# Substitutions in an antibody against a Bacteroidota protein

The target is a putative Se/S carrier protein-like domain-containing protein from Bacteroidota.

Target sequence: MSTYIFTFESIHHVLKAEKILLSHSISFEIIPTPQDLSTNCGMVIRFSEVDTGQIKKILKEAGLNFEVFKRQQ

Starting antibody Fv, with heavy (HC) and light (LC) chains each numbered sequentially: VH: EVKLEESGGGLVQPGGSMKLSCATSGFNVDKYAIDWVRQSPEKGLEWVAEIIYKKGIQATYYAESVKGRFTISRDDSKRRVYLQMNTLRAEDTGIYYCTGLDLLDRVFTYWGQGTLVTVSA VL: DVVMTQTPLSLPVSLGNQASISCRSSQSLLDVLGDNYLHWYLQKPGQSPKLLIYKASNRFSGVPDRFSGSGSGTDFTLKISRVEAEDLGVYFCSQGQNFPSTFGSGTKLEIK

Every structure here, and every gain, loss or tie in binding, is computed rather than measured.

Trial 1. LC aspartate 35 to glycine: good idea or bad idea for binding? Prediction: bad idea; binding drops. In CDR-L1, Asp35 forms a salt bridge with the target's Lys19, which glycine cannot replace. LC Tyr37 also stops nestling against that lysine, and LC Gln97 loses a backbone hydrogen bond to target Lys16. The negative charge probably helps anchor the starting pose.

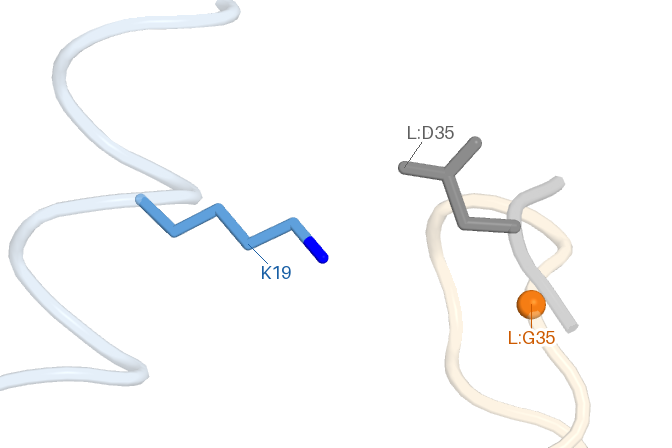
LC aspartate 35 to glycine beside target Lys19, with the old side chain gray, the new one orange and target residues blue. Throughout, dashed lines are the polar contacts of just the one model drawn; some don't hold up in repeat predictions, and the text doesn't count them.

Trial 2. Would you expect HC isoleucine 52 to serine to loosen the antibody's hold? Prediction: yes, it loosens greatly. This CDR-H2 isoleucine only grazes the target's Ile11 and His12, yet with serine the complex has no reliable arrangement. Such light contact hardly explains the loss, though the hydrophobic side chain may support the loop's shape.

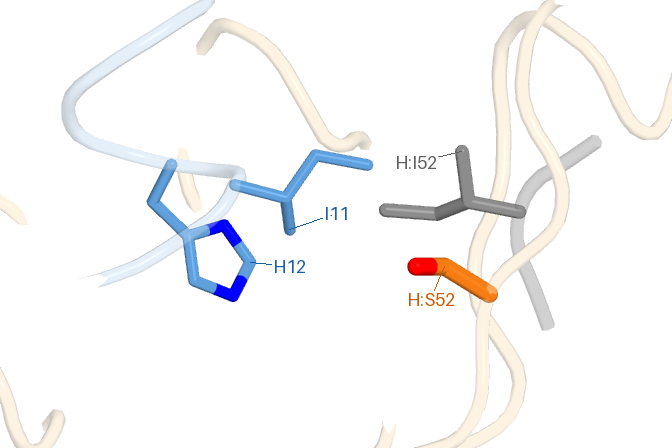
HC isoleucine 52 to serine, with target Ile11 and His12.

Trial 3. How does LC leucine 33 to phenylalanine, with LC glutamine 97 to glycine, stack up against the baseline? Prediction: behind it. Leu33 lies along the target helix at Lys19, Ile20 and Ser23, whereas phenylalanine keeps only Ile20. In CDR-L3, Gly97 lacks the backbone hydrogen bond to target Lys16. Either change could be responsible.

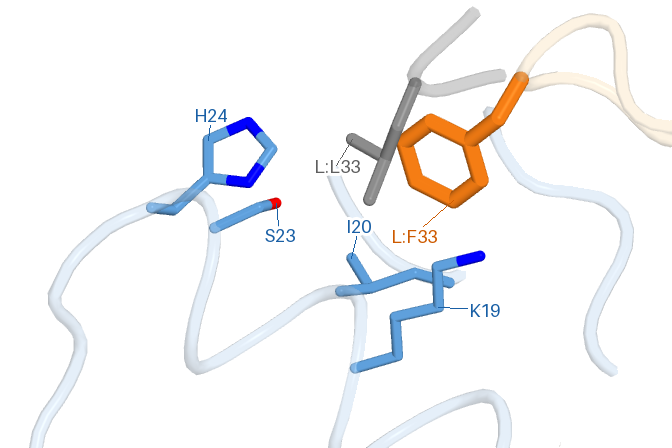
LC leucine 33 to phenylalanine, with target Lys19, Ile20, Ser23 and His24.

Trial 4. Does binding improve with HC arginine 106 to aspartate and LC tyrosine 37 to glutamine? Prediction: yes, it improves, and this pair becomes the baseline. In CDR-H3, aspartate hydrogen-bonds to the target's His12, which arginine only brushed. Gln37 gives up tyrosine's hydrogen bond and packing with target Lys19. The pose shifts, bringing HC Glu50 against target His12 and HC Ile52 against Ile11, while HC Lys54 loses its salt bridge to target Glu18. An acid plausibly suits this histidine- and lysine-rich helix, but the two substitutions share the credit.

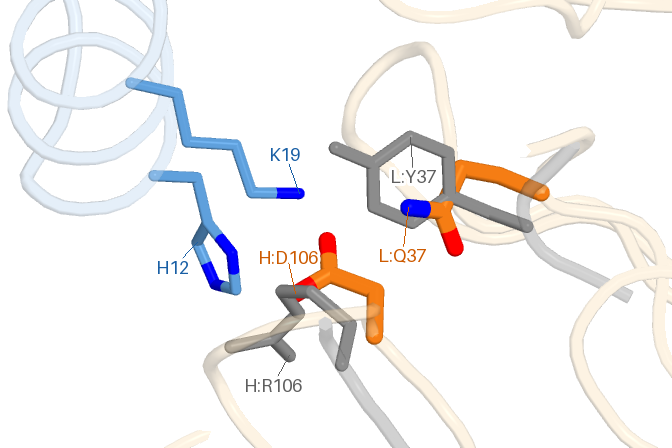
LC tyrosine 37 to glutamine and HC arginine 106 to aspartate, with target His12 and Lys19.

Trial 5. How does LC leucine 33 to methionine affect the favorability of binding? Prediction: it is essentially unaffected, so leucine stays. In the shifted pose, Leu33 only skims the target's Lys19 and Ser23, and the more flexible methionine does the same.

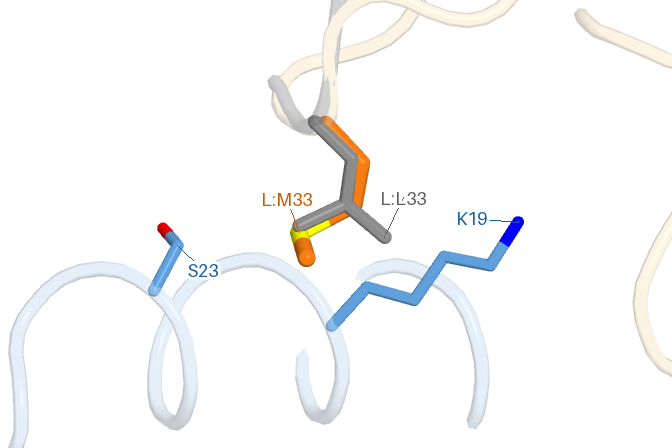
LC leucine 33 to methionine, with target Lys19 and Ser23.

Trial 6. Is LC leucine 33 to isoleucine a good idea or a bad one? Prediction: neither, really; binding holds steady. Isoleucine branches closer to the backbone but makes the same faint contact with target Lys19 and Ser23. Aliphatic side chains of this size seem interchangeable here, and the baseline stands.

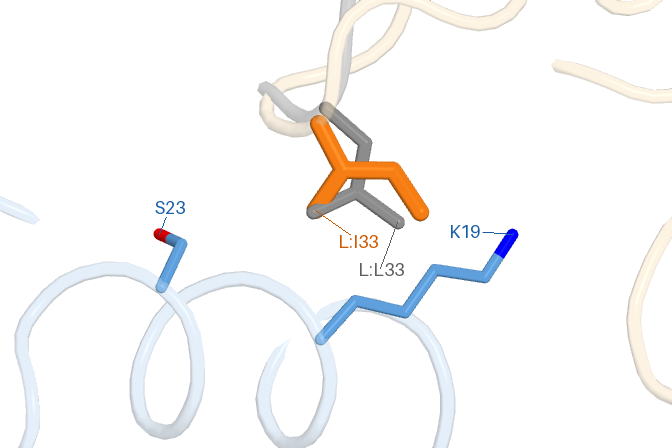
LC leucine 33 to isoleucine, with target Lys19 and Ser23.

Trial 7. Would you expect HC leucine 103 to arginine to weaken the hold? Prediction: yes, it weakens. This CDR-H3 leucine sits lightly against the target's His12 and Leu15, while arginine only brushes Leu15. HC Lys54 regains its salt bridge to target Glu18, yet the design still falls behind. A long, positive side chain may be unwelcome near a helix bearing Lys16 and Lys19.

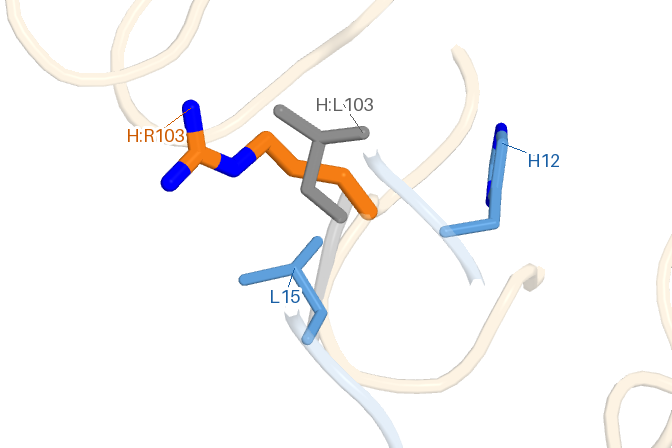
HC leucine 103 to arginine, with target His12 and Leu15.

Trial 8. How does HC leucine 104 to isoleucine compare with the baseline? Prediction: roughly level, so leucine remains. Both residues make a backbone hydrogen bond to the target's Lys19, a kind of contact that can readily survive a change of side chain.

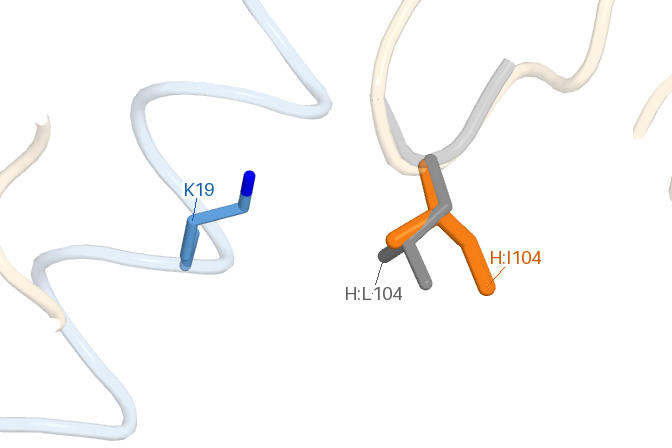
HC leucine 104 to isoleucine, with target Lys19.

Trial 9. Does LC valine 32 to glycine improve binding? Prediction: yes, it improves, and Gly32 joins the baseline. Valine presses against the target's Lys19 and Ile20, while glycine merely grazes Ile20 and Ala62. LC Leu33 now settles against target Lys19, HC Asp106 rests against His12, and HC Lys55 forms a salt bridge with Glu18, although LC Asp31 loses its bridge to Lys19. Removing the side chain may let the surrounding loops seat better.

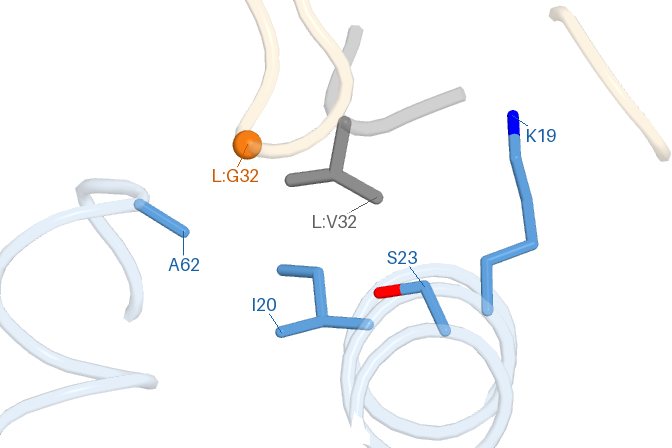
LC valine 32 to glycine, with target Lys19, Ile20, Ser23 and Ala62.

Trial 10. How is binding affected by HC leucine 104 to aspartate together with LC aspartate 31 to glutamate? Prediction: it hardly changes, and neither is kept. The longer Glu31 reaches the target's Lys19 for a salt bridge. Asp104 retains the backbone hydrogen bond to that lysine but loses leucine's packing against it. Gain and loss may cancel.

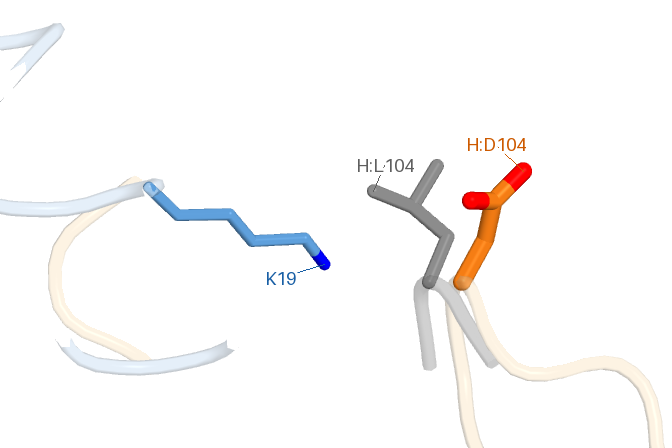
HC leucine 104 to aspartate, with target Lys19.

Trial 11. HC aspartate 30 to glutamate, HC lysine 54 to serine and LC asparagine 98 to aspartate: good idea or bad idea? Prediction: good idea; affinity rises, and all three enter the baseline. Position 30, in CDR-H1, has no lasting target contact either way. Lys54 lay against the target's Leu15, whereas serine only skims Ile11, Leu15 and Met43. Asp98 keeps asparagine's hydrogen bond to target His13. HC Ile52 now also meets target His12, and LC Leu33 meets Ile20. Less bulk and more negative charge may both help, but no substitution is tested alone.

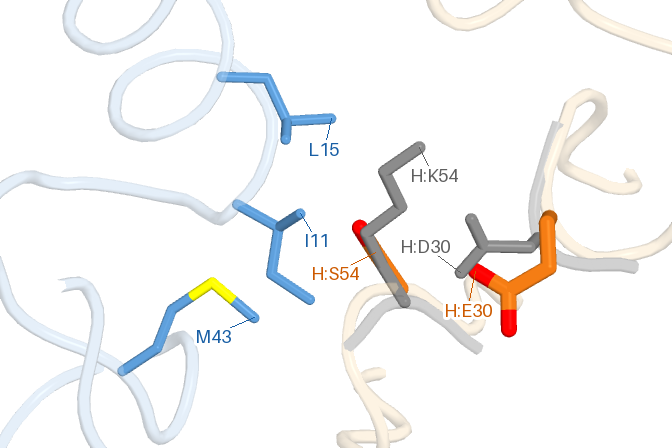
HC lysine 54 to serine and HC aspartate 30 to glutamate, with target Ile11, Leu15 and Met43.

Trial 12. Would you expect HC leucine 103 to threonine to loosen the hold? Prediction: no, it is about the same, and leucine stays. Threonine keeps a faint contact with the target's Leu15 and loses the one with His12. Set beside trial 7, this suggests that arginine's charge or length mattered more than the loss of leucine.

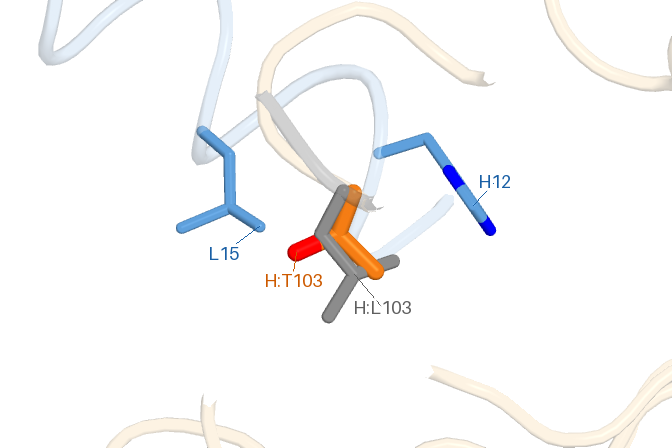
HC leucine 103 to threonine, with target His12 and Leu15.

Trial 13. How does HC aspartate 106 to arginine, with LC glycine 32 to valine, measure up? Prediction: far behind the baseline. Both restore starting residues. Arg106 still hydrogen-bonds to the target's His12, and Val32 lies against Lys19, Ile20 and Ser23. However, HC Ile52 parts from target His12, HC Tyr61 from Asn40, and HC Leu104 stops packing against Lys19. Added contact at the substituted sites seems to cost fit elsewhere, in keeping with trials 4 and 9.

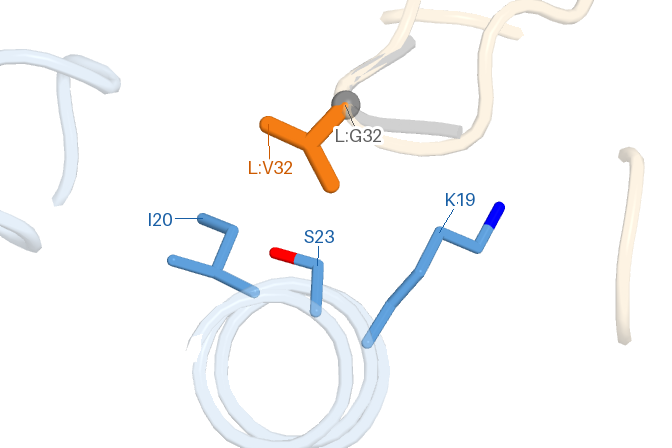
LC glycine 32 to valine, with the old binder laid onto the new pose beside target Lys19, Ile20 and Ser23.

Trial 14. Does HC alanine 59 to glycine improve on the baseline? Prediction: no, binding is on a par, so alanine stays. Its methyl group in CDR-H2 rests against the target's Ile11, which glycine hardly reaches. That small contact appears dispensable.

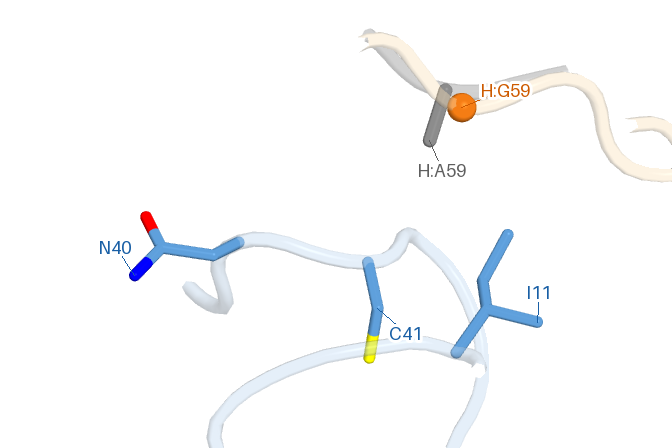
HC alanine 59 to glycine, with target Ile11, Asn40 and Cys41.

Trial 15. What do HC isoleucine 57 to valine and HC aspartate 106 to glutamate do to binding? Prediction: very little, and the baseline stands. Valine covers the target's Gly42 and Met43 as isoleucine does. Glu106 stays against target His12 but trades its hydrogen bond there for a salt bridge with Lys16, while HC Leu104 lets go of target Lys19. Either acid appears workable at 106.

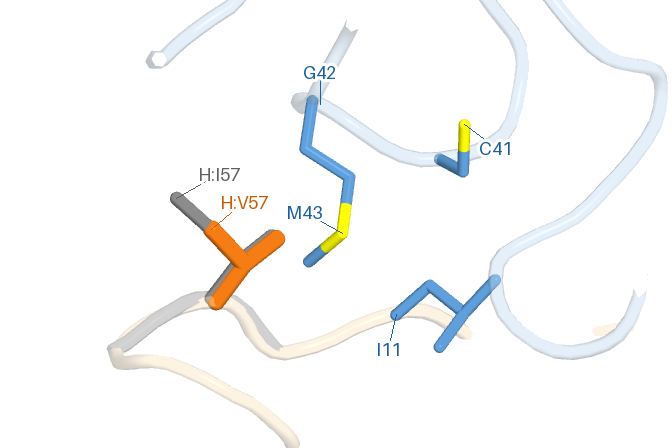
HC isoleucine 57 to valine, with target Ile11, Cys41, Gly42 and Met43.

Trial 16. HC serine 54 to leucine, HC leucine 103 to proline and LC phenylalanine 99 to leucine: good idea or bad idea? Prediction: bad idea; binding drops sharply. Each new residue adds contact with the target: Leu54 with Leu15, Pro103 with His12 and Leu15, and Leu99 with His13 as well as phenylalanine's partner, His12. But HC Ile52 leaves target His12, and HC Leu104 loses its hold on Lys19. Proline might distort CDR-H3, though the blame cannot be assigned.

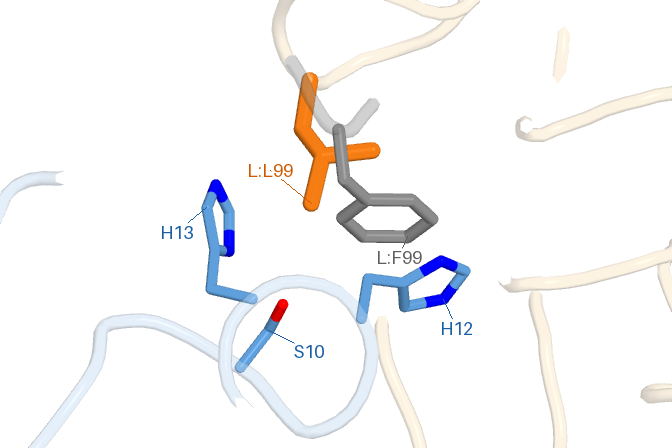
LC phenylalanine 99 to leucine, with target Ser10, His12 and His13.

Trial 17. Would you expect HC serine 54 to tyrosine, LC leucine 33 to phenylalanine and LC aspartate 98 to glutamate to loosen the hold? Prediction: yes, by a wide margin. Tyr54 covers the target's Ile11, Leu15 and Met43 and hydrogen-bonds to Glu18, while Phe33 extends leucine's contact to Ser23. Glu98 loses the hydrogen bond to target His13. Again HC Ile52 and HC Leu104 come away from target His12 and Lys19, respectively. The larger side chains may prop the interface apart.

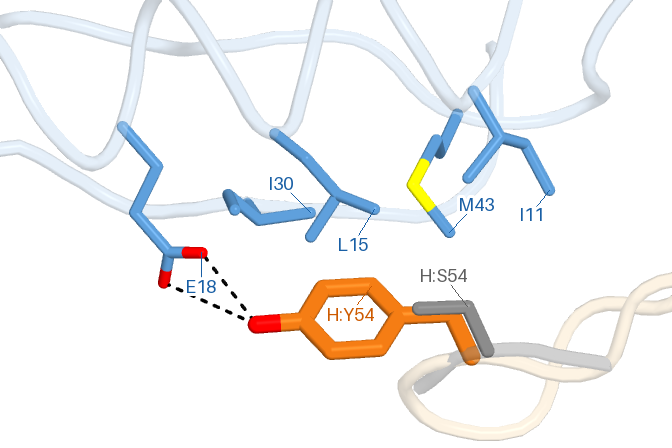
HC serine 54 to tyrosine, with target Ile11, Leu15, Glu18, Ile30 and Met43.

Trial 18. How does the variant with HC leucine 104 to phenylalanine, HC aspartate 106 to tyrosine and LC phenylalanine 99 to valine stack up? Prediction: far behind the baseline. Phe104 preserves leucine's contacts with the target's Lys19. Tyr106 abandons target His12 for a hydrogen bond to the Lys16 backbone, and Val99 moves from His12 to His13. HC Ile52 also leaves His12, and HC Asp105 loses its salt bridge to target Lys19. Stripping partners from His12 is a plausible cause, though no single change is isolated.

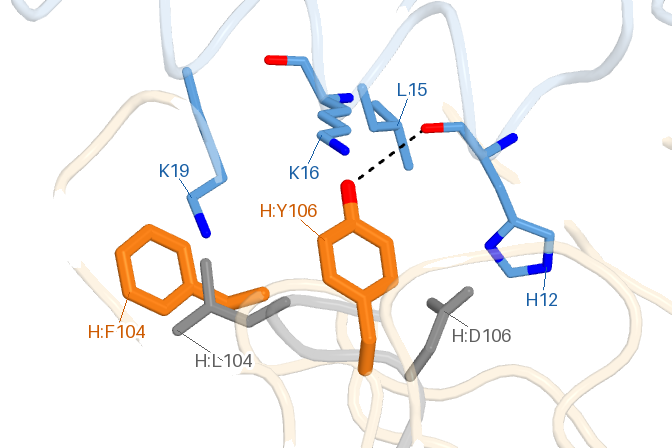
HC aspartate 106 to tyrosine and HC leucine 104 to phenylalanine, with target His12, Leu15, Lys16 and Lys19.

The best design is the one from trial 11, predicted to bind far better than the start, with a confidently modelled interface. It carries HC Glu30, Ser54 and Asp106, and LC Gly32, Gln37 and Asp98.

Final sequence: VH: EVKLEESGGGLVQPGGSMKLSCATSGFNVEKYAIDWVRQSPEKGLEWVAEIIYSKGIQATYYAESVKGRFTISRDDSKRRVYLQMNTLRAEDTGIYYCTGLDLLDDVFTYWGQGTLVTVSA VL: DVVMTQTPLSLPVSLGNQASISCRSSQSLLDGLGDNQLHWYLQKPGQSPKLLIYKASNRFSGVPDRFSGSGSGTDFTLKISRVEAEDLGVYFCSQGQDFPSTFGSGTKLEIK

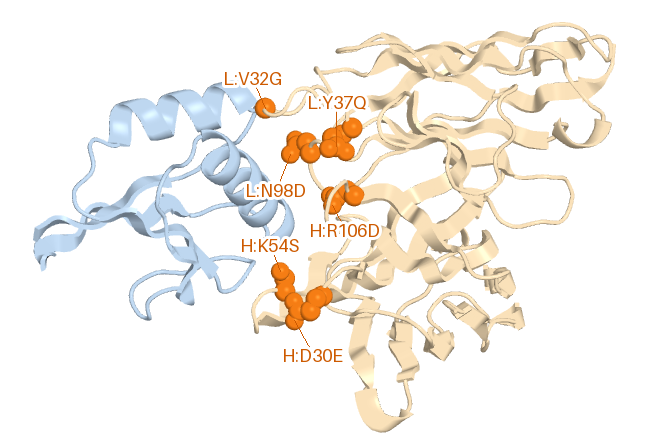
The final complex, with the target pale blue, the binder pale orange and side chains that differ from the start as orange spheres.

What does this target want? The predictions favor a close fit along its helix from Ile11 to Lys19. Target His12 is surrounded by acids, HC Glu50 and Asp106, and hydrophobic side chains, HC Ile52 and LC Phe99. Ile52 deserves particular care, since serine there is very costly and every large loss among the later trials involves its parting from His12. Target Lys19 takes a salt bridge from HC Asp105, a backbone hydrogen bond from HC 104 and aliphatic contact from LC 33. Its salt bridge with LC Asp35 also appears to matter in the starting pose.

Around that core, the modelled interface pairs LC Asp98 with target His13, and HC Lys55 with target Glu18. A branched hydrophobic residue at HC 57 covers target Gly42 and Met43, while the framework residue HC Tyr61 holds target Ser10 and Asn40.

The predictions favor glycine at LC 32 and disfavor arginine at HC 103. On the weaker evidence of combined substitutions, they also favor an acid at HC 106 and a small residue at HC 54, and argue against phenylalanine at LC 33 or a smaller replacement for LC Phe99. Bulk that adds local contact while disturbing the fit around His12 is best avoided.